# Fitting a Nanobody to a PepSY Domain Protein

An arginine stands on a helix of our target, offering both a positive charge and a long hydrocarbon stem, with nonpolar side chains and an acidic loop nearby. The target is a PepSY domain-containing protein from Actinomycetota.

Target sequence: MEVSKKRASQLVGLSERASELCAEINGWGYRVVQRDGEDFAVTMDYRSNRINVKIKDDEVTEVTVG

Starting nanobody: EVQLQESGGGLVQAGGSLRLSCAASGSISGFDAMGWYRQAPGKQREVVAVITRRGDPSYVDSVKGRFTISRDNAKNTVYLQMNSLKPEDTAVYYCNVEIRYSTRPSEWGKGTLVTVSS

Backbone model:
């Protein structure tokens, strides 16, 4: 299921757990690319069905598709 | 600790409607997300619908256009309006919540049985 950028942006401000649940129900892949300022090593591929989230203080601060 | 109690299940013919309620023992205004799940005999529990603290709903494809999740913060209750019910919707329905910073997952309740006859 391709990610809707509009719907994905609505996850900003939710906790990590809540955002993961929302991704699951929409059929999206989910990965954390940064938490509390620490970047994680991730693949350099692009997937239209996956969201990448940045987390700060158990809050989603950014959502991108890929 | 917030306790959740599901109600509103029953026996209904295909094409019928039911409204499920999930009453919380405390305030739901601070929950990050609230959801409805279902478990059919011999299957794993699956998410059906979720509503975020901002009121944004999401649904699995199999129920889109037929089910509507909503919440009433004043009554500390989440609802699932189920229309155009099909036999494959037969399951025990549960609600649950996601709480920011919680290290303890919410416990599942007893659920409410929905049986849809053909």
């Amino acid at each position: 299921m391709e990610v809707s950028k509009k719907r994905a942006s609505q996850l900003v401000g939710l906790s990590e757990r809540a955002s993961e649940l929302c991704a699951e129900i929409n059929g999206w892949g989910y990965r954390v690319v940064q938490r509390d300022g620490e970047d994680f090593a991730v693949t350099m591929d692009y997937r239209s069905n996956r969201i990448n989230v940045k987390i700060k203080d158990d809050e989603v601060t950014e959502v991108t598709v890929g | 600790e917030v306790q959740l109690q599901e109600s509103g299940g029953g026996l209904v013919q295909a094409g019928g409607s039911l409204r499920l309620s999930c009453a919380a023992s405390g305030s739901i205004s601070g929950f990050d997300a609230m959801g409805w799940y279902r478990q059919a005999p011999g299957k794993q529990r699956e998410v059906v619908a979720v509503i975020t603290r901002r009121g944004d709903p999401s649904y699995v494809d199999s129920v889109k256009g037929r089910f509507t999740i909503s919440r009433d913060n004043a009554k500390n209750t989440v609802y699932l309006q189920m229309n155009s019910l099909k036999p494959e919707d037969t399951a025990v329905y549960y609600c649950n919540v996601e709480i920011r910073y919680s290290t303890r997952p919410s416990e599942w309740g007893k659920g409410t049985l929905v049986t849809v006859s053909s």

That arginine is target R17. Numbering runs sequentially along each chain, without an antibody scheme, and all mutations are in the binder. Every structure and binding effect here is predicted by computer, not measured in a laboratory.

## Round 1

Problem: What follows from D to E at position 32 in CDR1 and R to F at position 54 in CDR2?

Solution: The predicted effect is positive, and both are kept. E32 retains a hydrogen bond to the target's S15 backbone, though it loses the S15 side-chain bond and contact with L14 and A18. F54 trades hydrogen bonds to the target's Q10 and V12 backbone for packing against G13 and L14. Burying the ring may help, but neither mutation is tested alone.

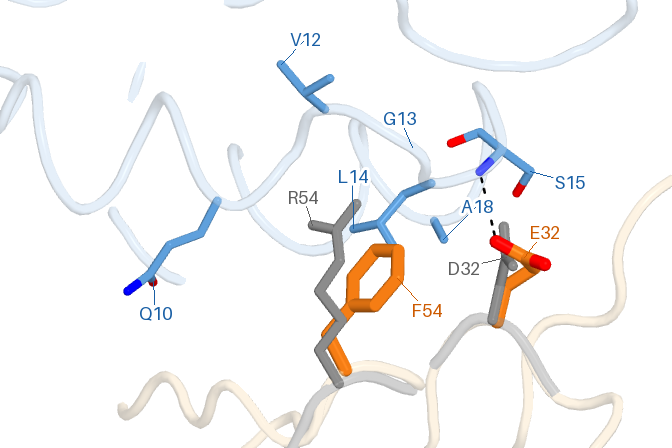
D to E at position 32 and R to F at position 54, with old side chains gray, new ones orange, and target residues including G13, L14 and S15 blue. Throughout, dashed lines are the polar contacts of just the one model drawn; the text counts only contacts that most of the models share.

## Round 2

Problem: What about V to T at position 50, R to Y at position 53 and S to G at position 102?

Solution: A large predicted loss follows, with no reliable placement of the binder. V50 had covered target L21 and I25, R53 had bonded to the target's G13 backbone, and S102 made little contact. Adding polarity at a greasy patch or losing that bond could be responsible.

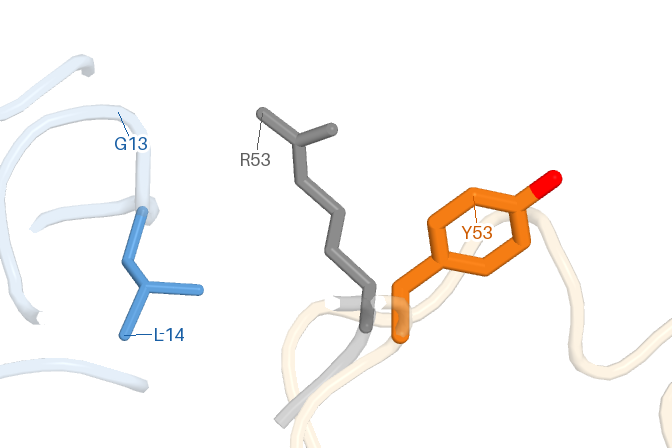
R to Y at position 53, overlaid on the earlier pose, beside target G13 and L14.

## Round 3

Problem: How do E to D at position 32 and R to A at position 100, in CDR3, fare?

Solution: The modelled interface deteriorates. D32 recovers its original contacts, but alanine cannot replace arginine's salt bridge to target E59 or its bond to the target's G13 backbone. This acidic corner may prefer a positive partner.

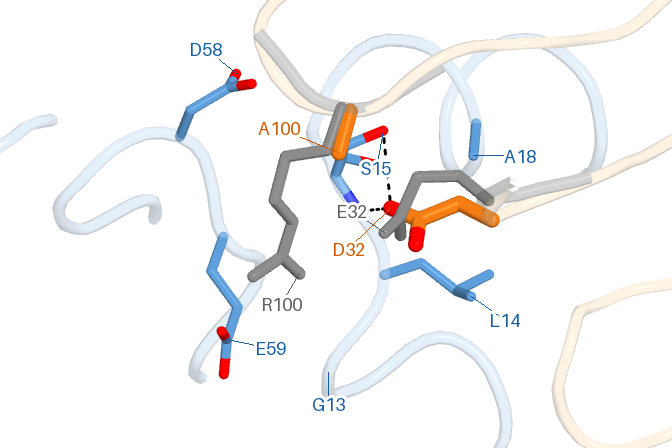
E to D at position 32 and R to A at position 100, with target S15, D58 and E59.

## Round 4

Problem: What if CDR3 takes E to R at position 98, R to L at position 100 and P to R at position 105?

Solution: The set is predicted to be very harmful, and no dependable complex emerges. The side chains that formed salt bridges with target R17 and E59 are gone, and the new arginines may repel R17.

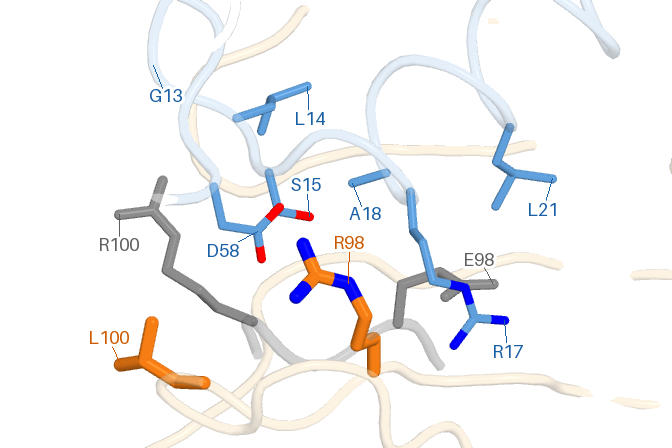
E to R at position 98 and R to L at position 100, overlaid on the earlier pose, near target R17 and D58.

## Round 5

Problem: And D to V at position 56 with E to R at position 98?

Solution: By the model, this variant is far less likely to bind, and its placement is uncertain. D56 had only grazed target Q10, so suspicion falls on putting a positive charge opposite target R17.

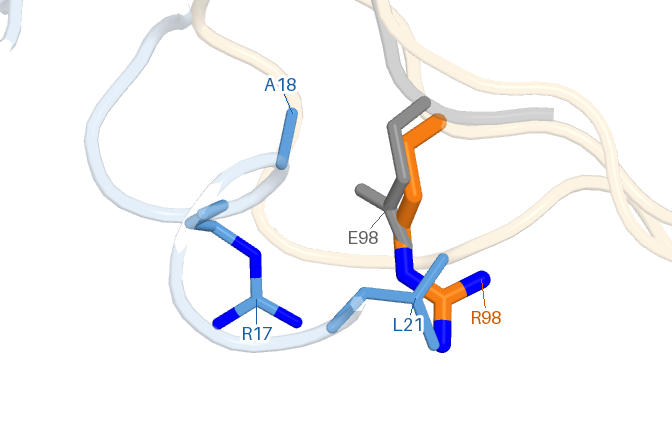
E to R at position 98, with target R17, A18 and L21.

## Round 6

Problem: What does R to K at position 53 do by itself?

Solution: It brings a predicted gain and joins the best design so far. Lysine keeps the charge and the bond to the target's G13 backbone while adding contact with L14. Its slimmer tip may fit this loop more easily.

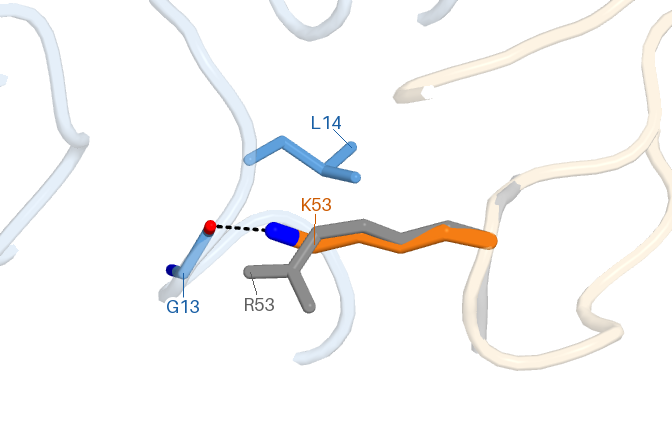
R to K at position 53, beside target G13 and L14.

## Round 7

Problem: Where do K to S at position 53 and Y to F at position 59 lead?

Solution: The predicted effect is strongly negative, leaving no trustworthy binding arrangement. Y59 had hardly reached target I25. More plausibly, serine is too short to reproduce lysine's contacts with target G13 and L14.

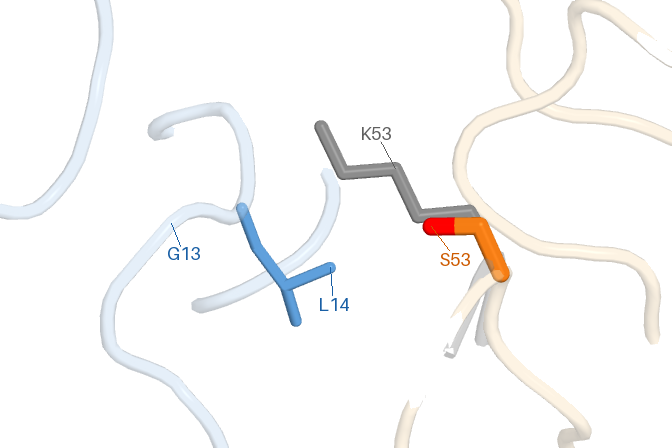
K to S at position 53, beside target G13 and L14.

## Round 8

Problem: What should we expect from E to I at position 98 and R to M at position 100?

Solution: The predicted loss is large, and the model cannot place the binder with confidence. Neither nonpolar replacement can form the old salt bridges to target R17 and E59. This round alone cannot say which matters.

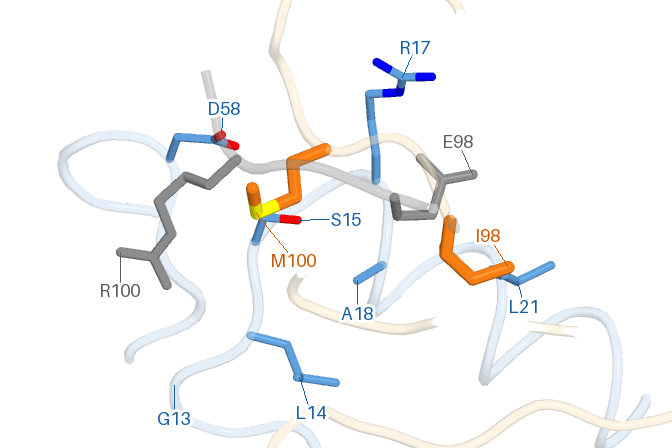
E to I at position 98 and R to M at position 100, overlaid on the earlier pose, near target R17, L21 and D58.

## Round 9

Problem: How does CDR2 respond to K to F at position 53 and F to D at position 54?

Solution: Binding becomes much less likely, by the model, with no settled orientation. Both old residues lay against target G13 and L14. Phenylalanine lacks lysine's hydrogen-bonding tip, and aspartate probably suits a leucine neighbor poorly.

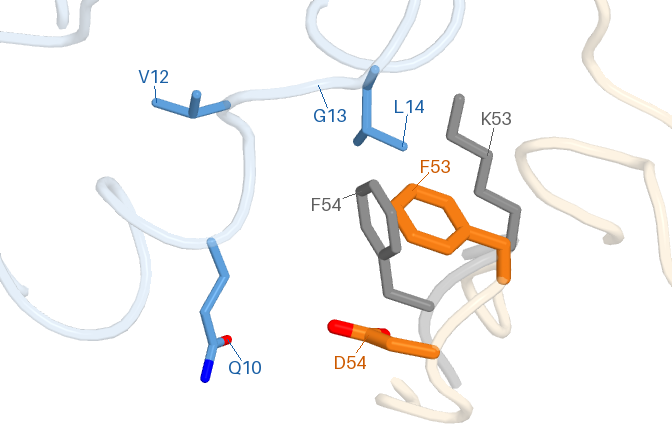
K to F at position 53 and F to D at position 54, with target Q10, V12, G13 and L14.

## Round 10

Problem: What comes of D to H at position 56, Y to F at position 59 and E to I at position 98?

Solution: The modelled interface improves, and all three carry forward. H56 still rests on target Q10, and F59 remains peripheral. I98 exchanges a salt bridge for packing against target R17, A18 and L21, while binder Y101 gains a hydrogen bond to target D57. Nonpolar contact can apparently replace the charge pair, which suggests that positions 53 and 100 drove the losses in rounds 7 and 8.

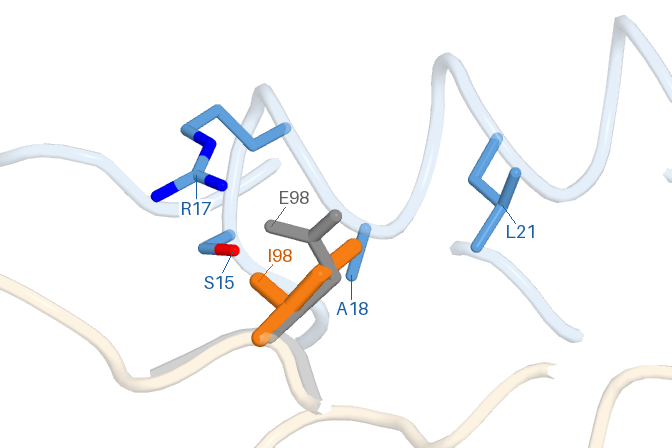
E to I at position 98, with target R17, A18 and L21.

## Round 11

Problem: What is the effect of T to M at position 52 in CDR2?

Solution: This single mutation is predicted to be severely harmful, yielding no convincing complex. T52 had nestled against target L14, where there may be no room for the longer methionine.

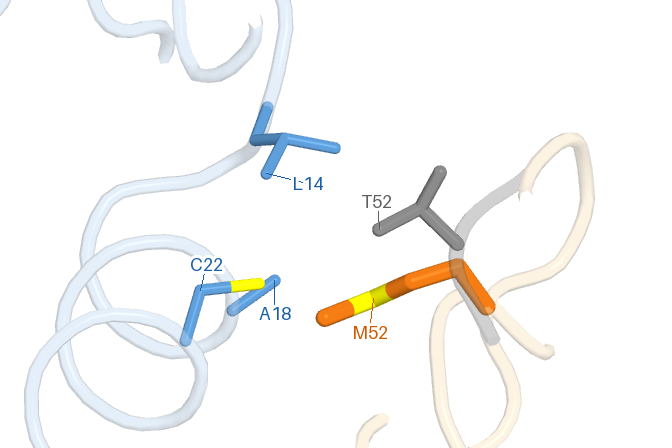
T to M at position 52, with target L14, A18 and C22.

## Round 12

Problem: How about P to T at position 57 and R to K at position 100?

Solution: The pair is predicted to be helpful and is adopted. Position 57 only brushes target R7 before and after. K100 stays against target D58 but loses arginine's bonds to target G13 and E59. The positive charge survives, yet the contacts do not explain the gain.

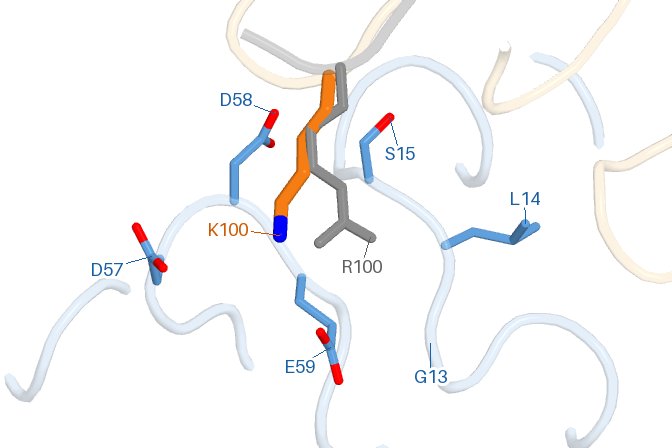
R to K at position 100, with target G13, D58 and E59.

## Round 13

Problem: What happens with H to T at position 56, Y to G at position 101 and P to R at position 105?

Solution: The predicted effect is negative. T56 still meets target Q10. G101 keeps its backbone bond to target D58 but loses tyrosine's packing and its hydrogen bond to target D57. Binder R105 and K64 also sit near target R17 and R7, respectively, so repulsion may contribute.

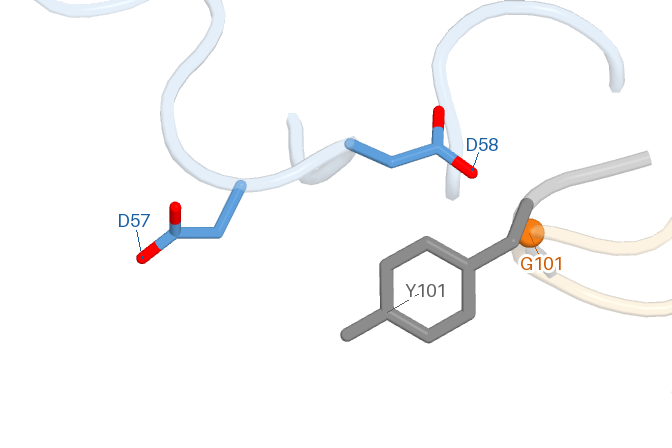
Y to G at position 101, beside target D57 and D58.

## Round 14

Problem: Take A to L at position 33, K to L at position 100 and R to D at position 104. Which way does it go?

Solution: We see a steep predicted loss and no reliable docking. A33 had lightly touched target A18, K100 had leaned on target D58, and R104's backbone had bonded to target R17. Removing positive charge near the acidic loop may hurt, as may added bulk in CDR1.

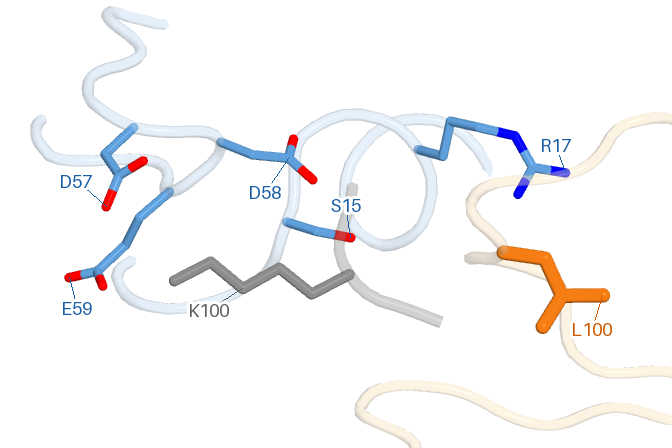
K to L at position 100, overlaid on the earlier pose, near target D57, D58 and E59.

## Round 15

Problem: What does R to Q at position 104 do alone?

Solution: It is predicted to be harmless but brings no clear gain, so R104 stays. The backbone bond to target R17 fades to a glancing contact, suggesting that it contributes little.

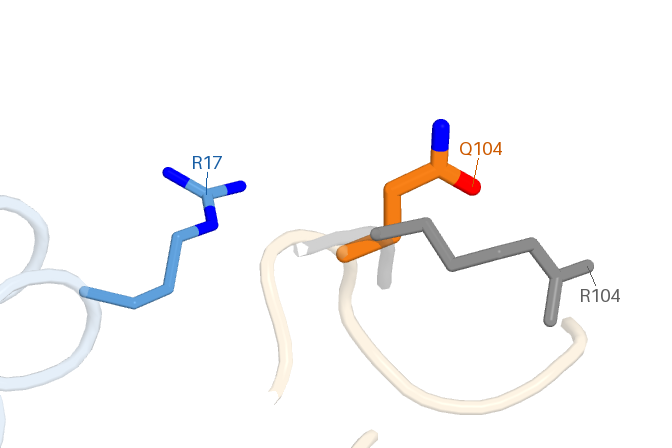
R to Q at position 104, beside target R17.

## Round 16

Problem: How do S to I at position 58, K to S at position 100 and R to Y at position 104 fare?

Solution: The variant is less likely to bind, by the model. I58 swaps a hydrogen bond to target R7 for packing against target C22 and I25. S100 scarcely reaches target D58, Y104 finds no stable partner, and binder Y101 loses its bond to target D57. Binder K64 also approaches the like-charged target R7. A looser hold on the acidic loop may outweigh the new packing.

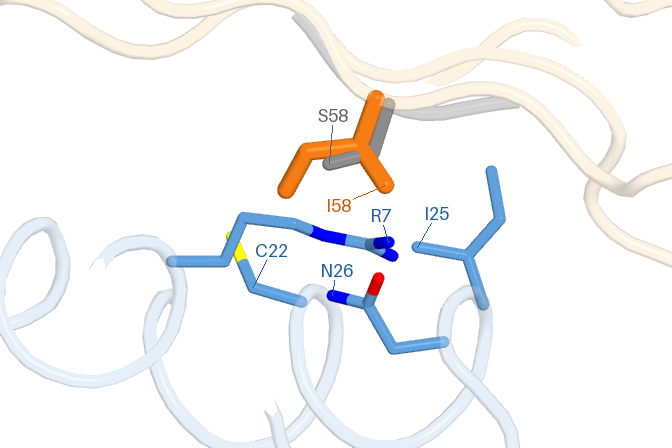
S to I at position 58, with target R7, C22 and I25.

## What the target asks of a binder

The best design overall comes from round 12, with a confidently modelled interface and a large predicted gain over the start.

Final sequence: EVQLQESGGGLVQAGGSLRLSCAASGSISGFEAMGWYRQAPGKQREVVAVITKFGHTSFVDSVKGRFTISRDNAKNTVYLQMNSLKPEDTAVYYCNVIIKYSTRPSEWGKGTLVTVSS

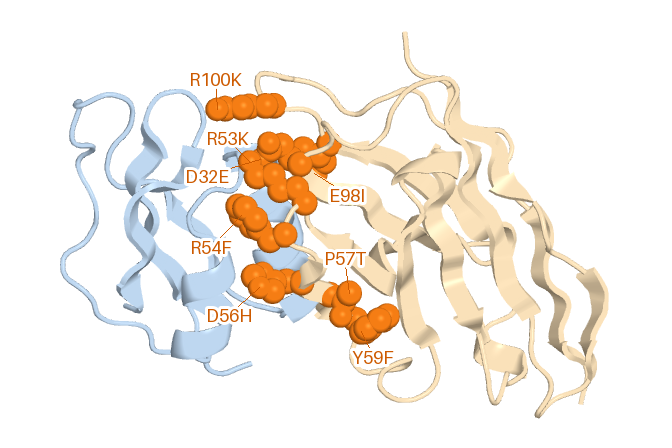
The final complex, with the target pale blue, the binder pale orange and side chains that differ from the start as orange spheres.

The predictions favor nonpolar cover for the target helix bearing R17, A18, L21 and I25, supplied by binder Y37, V47, V50 and I98. Along the target's G13 to S15 loop, they favor a compact T52 and a hydrogen-bonding K53, both supported by single mutations, alongside E32 and an aromatic F54. At target D57 and D58, they favor a positive residue at binder position 100 and tyrosine at 101, although that evidence comes from combined mutations.

They argue against methionine at binder position 52 and, less directly, against uncharged residues at 53 or 100 and arginine at 98 or 105, facing target R17.